# Swapping side chains on a nanobody against a DUF4160 protein

A leucine on one strand of the target offered a binder two things at once: a hydrophobic side chain to lean against and a backbone open to hydrogen bonding. The target was a DUF4160 domain-containing protein from Alphaproteobacteria, and the binder was a nanobody of 126 residues. Every structure and every gain or loss in binding described here was predicted by computer, and none was measured.

Target sequence: MPTVLTIRNIRVAIYTNDHPPPHVHALKGNQAEARFKLNCPEGPVELWDHEGFRLSELNEISAAITDHLGDICRKWREIHG

Starting nanobody: QVQLVESGGGLVQAGDSLRLSCAASGRTDSIKEMAWFRQAPGKEREFVAAIFWDGGDTYYADSVRGRFTISKDNAKNTVNLRMNSLKSEDTAIYYCAALDKILLLEDLIKRNAAYWGQGTQVTVSS

Predicted structure:
């Protein structure tokens, strides 16, 4: 479960036992979880589902994934494809 | 295909309130997010507010937070913008947008909106 970003106590990771479409999981301990579709290679990064996050946190996560989208898309391909 | 029609614009005085509506028709089952943008003369179209169609989560540009409220009526396929404490700098054409994705960044919403309305003029005089 490679971590691709950390934002304070939020970890963004690619699950190695996962499936298309390309996506990442954002985790805040066991308090919150969200999935973001990457829409590789160019985005847009899109919220798939979430539980427990405030909207401001989801916005911040989306911005961070967008800023690193190229690297994250490459890592997803390395793992899944 | 989705068609969006805005209404409710007009001329008001600073401090007044106004309510805009956007009616969606056609294949509205693909809509996942609705947003309002505005464009003042000589300026680029800027984000105002957005709402998730299924969950109802809302968020706002800093310039309107606390004054404007976005809401929806799924049964009527409408989204509304209640504008309180209007200022002259709120004068603009207001556009409704619909998306088939949930996007959280203003620039991404603007660039990836699938449908736009024709706009409704709001003019706020001193």
């Amino acid at each position: 479960m490679p971590t691709v970003l950390t934002i304070r106590n939020i970890r963004v990771a690619i699950y190695t036992n996962d499936h298309p479409p390309p996506h990442v999981h954002a985790l805040k301990g066991n308090q919150a979880e969200a999935r973001f579709k990457l829409n590789c290679p160019e985005g847009p990064v899109e919220l798939w589902d979430h539980e427990g996050f405030r909207l401001s946190e989801l916005n911040e996560i989306s911005a961070a994934i967008t800023d690193h989208l190229g690297d994250i898309c490459r890592k997803w391909r390395e793992i899944h494809g | 295909q989705v068609q969006l029609v805005e209404s409710g614009g007009g001329l008001v005085q600073a401090g007044d309130s106004l309510r805009l509506s956007c009616a969606a028709s056609g294949r509205t089952d693909s809509i996942k997010e609705m947003a309002w943008f505005r464009q003042a003369p000589g300026k680029e179209r800027e984000f105002v507010a957005a709402i998730f169609w299924d969950g109802g989560d809302t968020y706002y540009a800093d310039s309107v937070r606390g004054r404007f409220t976005i809401s929806k009526d799924n049964a009527k396929n409408t989204v509304n913008l209640r504008m309180n404490s209007l200022k002259s700098e709120d004068t603009a054409i207001y556009y409704c947008a619909a998306l088939d994705k949930i996007l959280l960044l203003e620039d991404l919403i603007k660039r990836n909106a699938a449908y736009w309305g024709q706009g409704t003029q709001v003019t706020v005089s001193s």

Residues are numbered sequentially along each chain, not by an antibody scheme. On the target, that leucine was Leu47, beside Glu46 and just past a loop holding Pro44. A helical stretch supplied Leu55, Leu58, Asn59, Ser62, Ala63 and Thr66. The nanobody met target Leu55 with CDR2 residues Phe52 and Tyr59, while CDR3 reached across the loop, strand and helix.

All swaps were in the nanobody. Each design was built on, and compared with, the best one so far, called the incumbent.

## p.Ile102Leu and p.Leu103Asn

In CDR3, Ile102 lay against target Leu47 and shared a backbone hydrogen bond with it, while Leu103 covered target Pro44 and Glu46. Changing them to leucine and asparagine was expected to hurt badly, and the starting nanobody remained the incumbent.

No reliable binding arrangement emerged. Asparagine is a polar substitute for a side chain that covered a proline ring, which made it the likelier culprit, but this design could not separate the swaps.

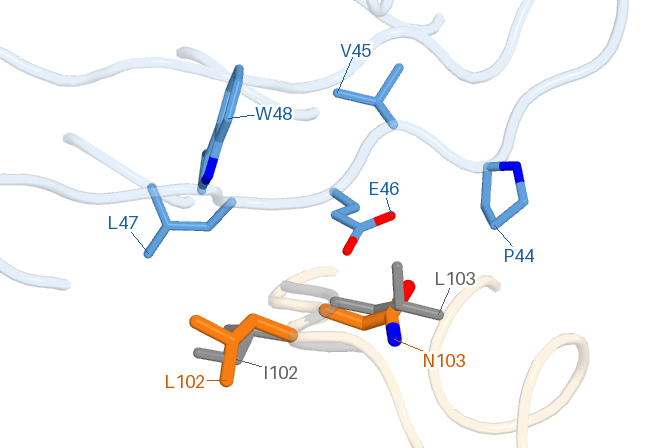
The p.Ile102Leu and p.Leu103Asn variant laid onto the earlier pose near target Pro44, Glu46 and Leu47, with old side chains gray, new ones orange and target residues blue. Dashes in these pictures mark polar contacts in a single prediction; the text counts only contacts that most of the models share.

## p.Lys101Phe

Lys101 of CDR3 also rested on target Pro44 and Glu46. A phenylalanine there was expected to hurt severely and was dropped.

The complex could not be modelled with confidence. Lysine offers a flexible chain and a positive charge suited to a neighbouring glutamate, and a rigid, neutral ring may have failed on both counts.

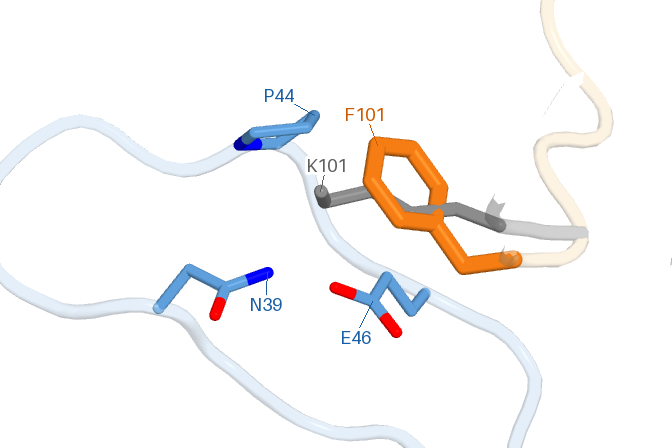
The p.Lys101Phe swap with target Asn39, Pro44 and Glu46.

## p.Leu103Val and p.Leu105Ile

This design put valine in place of Leu103, over target Pro44 and Glu46, and isoleucine in place of Leu105, which touched Ala63 and Thr66 on the target helix. The pair was expected to hurt, so the incumbent stood.

Ile105 kept both helix contacts, but Val103 reached only Pro44, and nanobody Leu108 lost its contact with that proline. Valine's shorter reach was a plausible cause, although the isoleucine may have contributed.

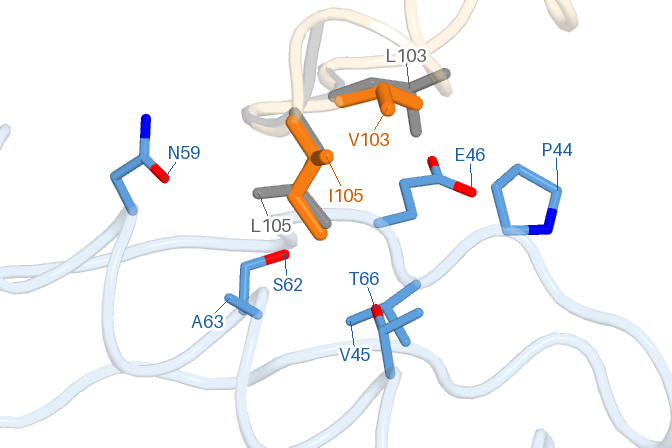
The p.Leu103Val and p.Leu105Ile swaps with target Pro44, Glu46, Ala63 and Thr66.

## p.Thr58Asp

Thr58 of CDR2 only grazed target Leu55. Aspartate was expected to make little difference and was not kept.

Asp58 was just as peripheral, which probably explained why its charge was tolerated. Elsewhere, the contact with target Ser62 passed from nanobody Leu104 to Leu105.

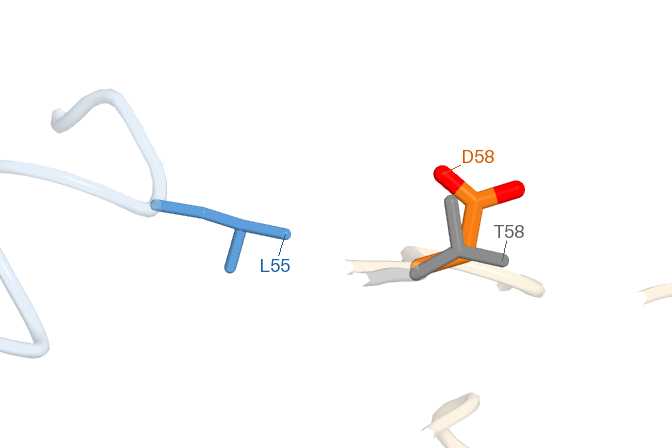
The p.Thr58Asp swap beside target Leu55.

## p.Ile102Val and p.Leu105Pro

Here Ile102, the partner of target Leu47, became valine, and Leu105, against target Ala63 and Thr66, became proline. Together they were expected to hurt a great deal, and both were discarded.

The prediction gave no trustworthy complex. Proline restricts the backbone and lacks an amide hydrogen, so it may have distorted CDR3, though the valine could not be cleared on this evidence alone.

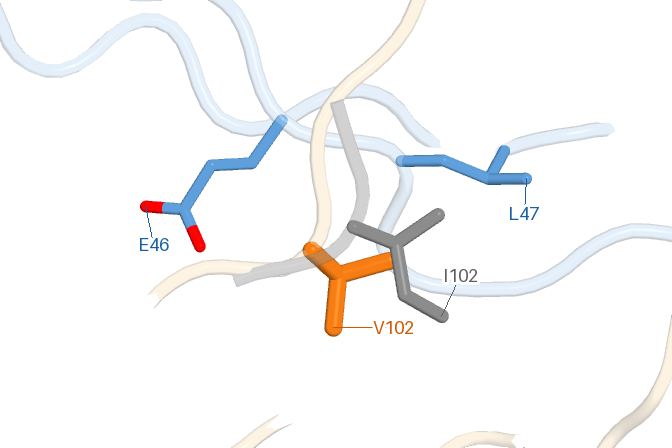
The p.Ile102Val swap from this pair, with target Glu46 and Leu47.

## p.Asp57Asn

Asp57 of CDR2 brushed target His50 and Leu55. Its neutral counterpart, asparagine, was expected neither to help nor to hurt, leaving the incumbent in place.

The same faint contacts persisted, suggesting that the negative charge contributed little.

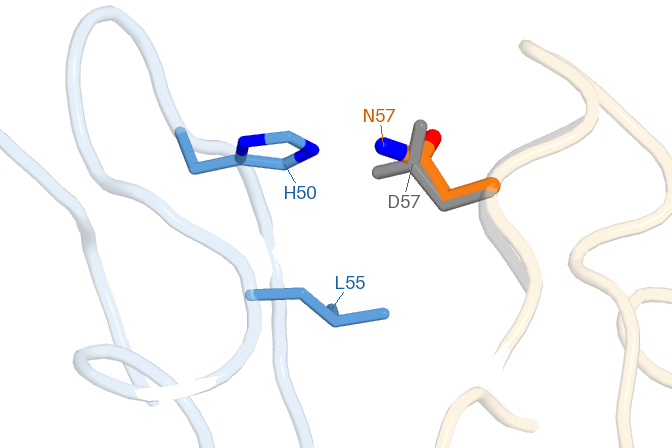
The p.Asp57Asn swap near target His50 and Leu55.

## p.Thr58Ser and p.Tyr59Leu

Thr58, at the fringe of target Leu55, became serine, and Tyr59, which pressed against that leucine, became leucine itself. This combination was expected to help, and it became the incumbent.

Ser58 stayed marginal and Leu59 kept the contact with Leu55. A wholly nonpolar side chain may have suited that partner better than tyrosine with its hydroxyl, but neither swap could be credited alone.

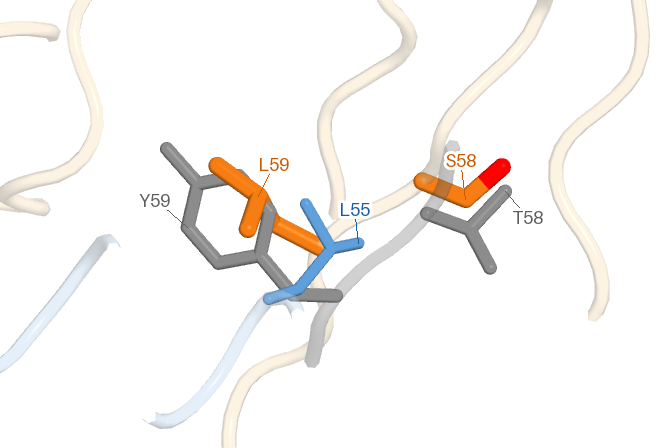
The p.Thr58Ser and p.Tyr59Leu swaps around target Leu55.

## p.Ile102Trp

Ile102 still held target Leu47 through both side chain and backbone. Enlarging it to tryptophan was expected to hurt, so isoleucine stayed.

Trp102 preserved the hydrogen bond and the side-chain contact, so the contacts did not explain the loss. The bulky ring may simply have been awkward to accommodate beside the strand.

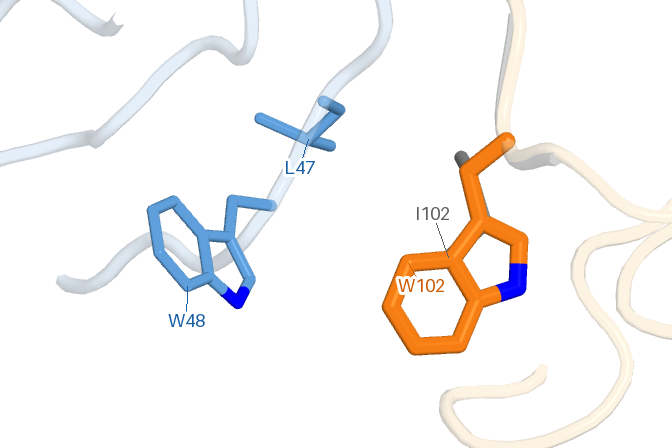
The p.Ile102Trp swap with target Leu47 and Trp48.

## p.Leu59Phe

The recently introduced Leu59 sat against target Leu55. Phenylalanine was expected to help further, and the incumbent now carried Ser58 and Phe59.

Phe59 had the same partner. It restored the ring of the original tyrosine without the hydroxyl, and a broad, entirely nonpolar face probably covered Leu55 best of the three.

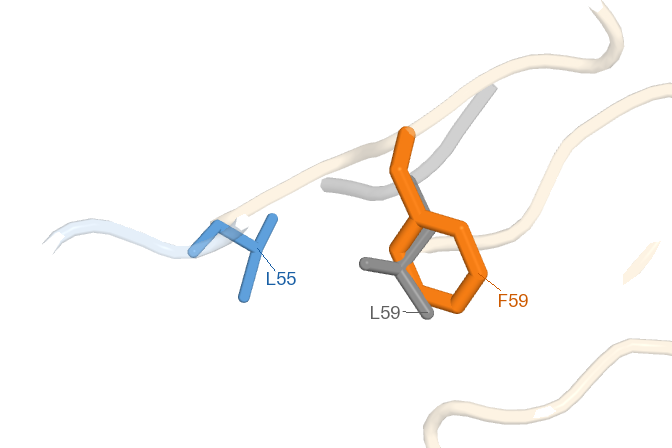
The p.Leu59Phe swap against target Leu55.

## p.Ile102Leu

Ile102, alongside target Leu47, was now changed to leucine on its own. The expected effect was negligible, and the swap was not adopted.

Leu102 kept both the backbone bond and the hydrophobic contact, as might be expected of an isomer. That pointed to p.Leu103Asn as the main problem in the earlier pair, although CDR2 had changed in the meantime.

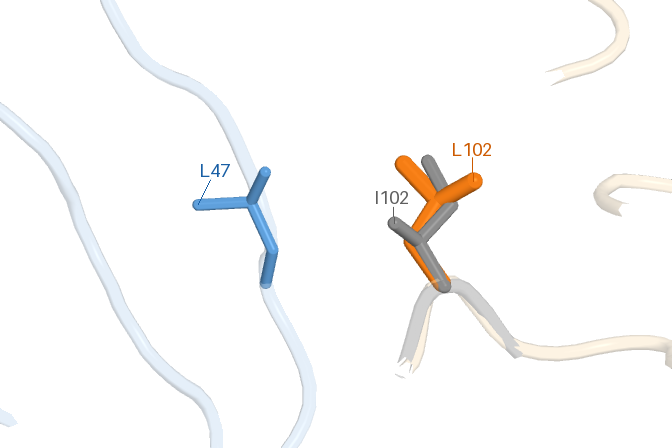
The p.Ile102Leu swap beside target Leu47.

## p.Asp57Gly and p.Asn112Asp

In the incumbent, Asp57 had settled against target Leu55, and Asn112 of CDR3 touched target Pro44. Replacing them with glycine and aspartate, respectively, was expected to hurt heavily, and neither was carried forward.

No dependable model of the complex resulted. Glycine could have loosened CDR2, or the new charge at 112 could have been unwelcome near the target loop. The blame could not be divided.

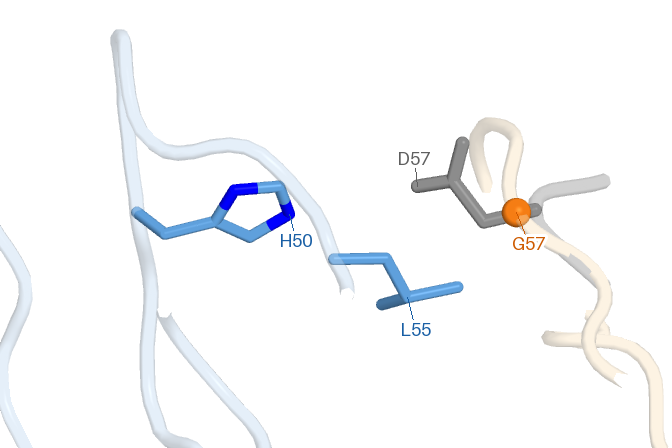
The p.Asp57Gly swap from this pair, laid onto the earlier pose near target His50 and Leu55.

## p.Asn112Phe

Asn112, next to target Pro44, was then changed alone to phenylalanine. Binding was expected to stay about level, and asparagine was retained.

Phe112 still met Pro44, while nanobody Leu104 lost touch with target Leu47. Aromatic rings often stack well on proline, but any such benefit was apparently small or offset.

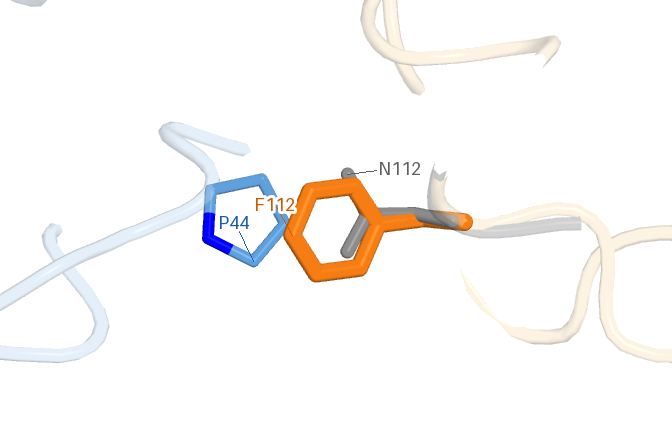
The p.Asn112Phe swap at target Pro44.

## p.Leu105Asn

Leu105 lay on the target helix at Ala63 and Thr66. Asparagine, similar in size but polar, was expected to hurt and was rejected.

Asn105 left both partners and merely skimmed target Asn59. Neighbouring Leu104 also lost its contact with target Leu47 and its backbone hydrogen bond to Asn59. A hydrophobic side chain on the methyl groups of Ala63 and Thr66 seemed to help hold this stretch of CDR3 in position.

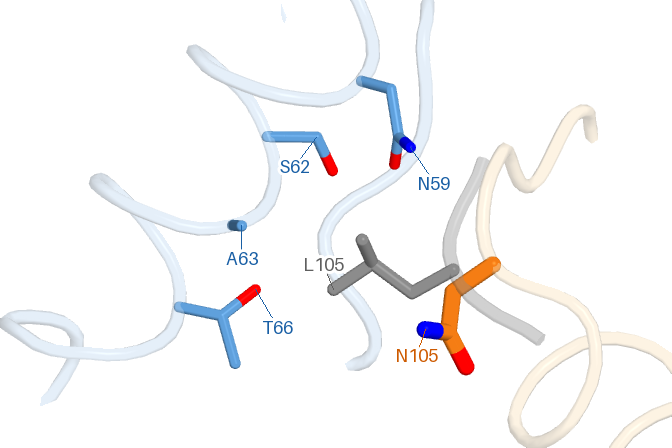
The p.Leu105Asn swap with target Asn59, Ser62, Ala63 and Thr66.

## p.Ile102Val

This design trimmed Ile102, on target Leu47, to valine with no accompanying swap. No appreciable change was expected, so the incumbent held.

Val102 maintained the hydrogen bond and the side-chain contact. The position seemed to accept modest aliphatic residues interchangeably, perhaps because its backbone did much of the work. Proline at 105 thus became the stronger suspect in the earlier pairing.

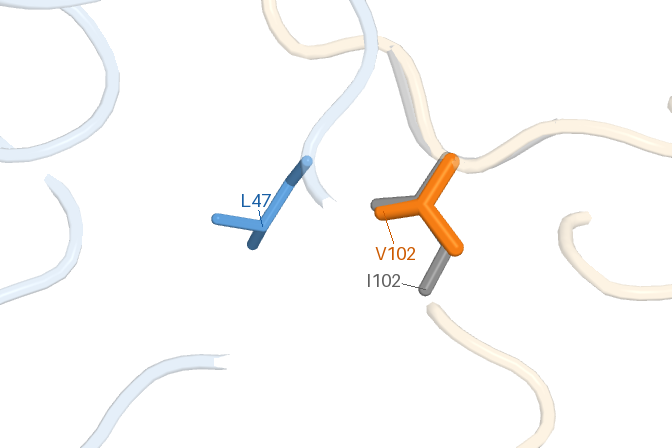
The p.Ile102Val swap next to target Leu47.

## p.Leu108Asp

Leu108 of CDR3 leaned on target Pro44. Swapping it for aspartate was expected to help, and this design took over as the incumbent.

Asp108 still touched Pro44, while nanobody Lys101 no longer did. These contacts offered no clear reason for the gain. One possibility was that the position was partly exposed, where a short, charged side chain would be more comfortable than a hydrophobic one.

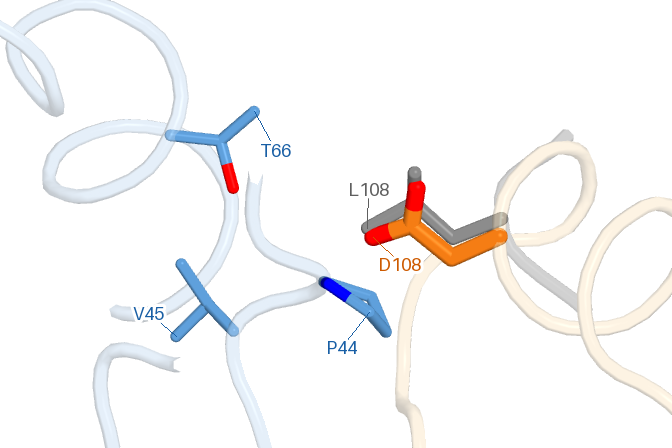
The p.Leu108Asp swap with target Pro44, Val45 and Thr66.

## p.Asp108Tyr

The new Asp108, touching target Pro44, was in turn replaced by tyrosine. That was expected to hurt, and aspartate stayed.

Tyr108 kept Pro44, reached target Val45 and Thr66, and formed a hydrogen bond with Thr66. A richer set of contacts therefore did not mean better predicted binding. As with leucine, the larger, uncharged side chain may have suited this spot less well.

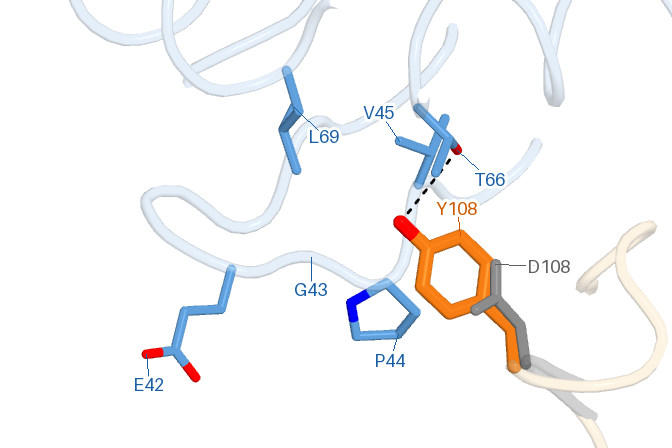
The p.Asp108Tyr swap with target Pro44, Val45 and Thr66.

## p.Leu103Ala

Leu103 spanned target Pro44 and Glu46. Cutting it back to alanine was expected to hurt profoundly, and the incumbent was unchanged.

No convincing bound arrangement remained. This lone swap showed how much the prediction relied on Leu103. Taken with the designs containing valine and asparagine, it suggested that the position needed both reach and nonpolar character.

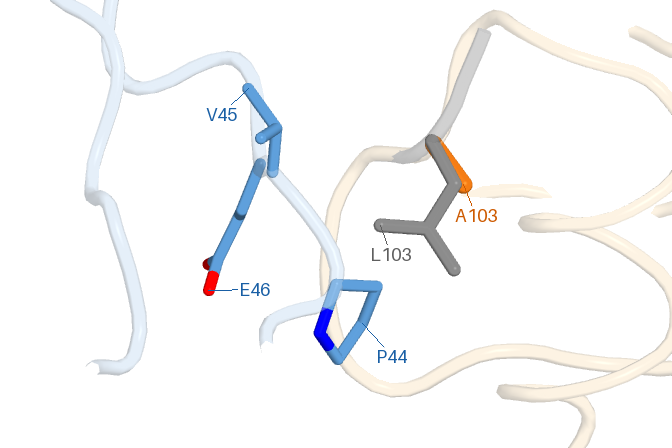
The p.Leu103Ala variant laid onto the earlier pose at target Pro44, Val45 and Glu46.

## The best design and what the target favored

The best design differed from the start by p.Thr58Ser, p.Tyr59Phe and p.Leu108Asp. Its interface was confidently modelled, and its predicted binding was far better than that of the starting nanobody.

Final nanobody: QVQLVESGGGLVQAGDSLRLSCAASGRTDSIKEMAWFRQAPGKEREFVAAIFWDGGDSFYADSVRGRFTISKDNAKNTVNLRMNSLKSEDTAIYYCAALDKILLLEDDIKRNAAYWGQGTQVTVSS

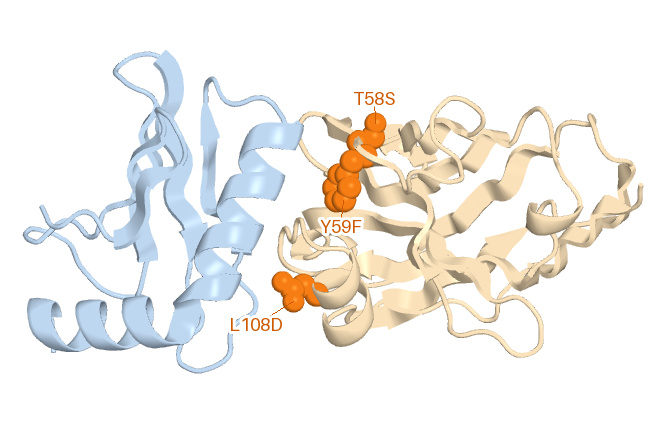
The whole final complex, with the target pale blue, the nanobody pale orange and the side chains that differ from the start as orange spheres.

The predictions favored a largely hydrophobic CDR3 secured by backbone hydrogen bonds. Target Leu47 was best served by isoleucine, leucine or valine at nanobody position 102. Target Pro44 and Glu46 called for leucine at 103, with Lys101 beside the glutamate. On the helix, Leu105 covered Ser62, Ala63 and Thr66. Leu104, never varied, bridged target Leu47 and the helix and hydrogen-bonded to Asn59.

In CDR2, the predictions preferred phenylalanine at 59 against target Leu55, alongside the untested Phe52. Positions 57, 58 and 112 each tolerated a lone swap, and 108 did best with a small, charged aspartate.

The changes to avoid, by these predictions, were phenylalanine at 101, tryptophan at 102, a shorter or polar residue at 103, asparagine and probably proline at 105, tyrosine at 108, and the combination of Gly57 with Asp112.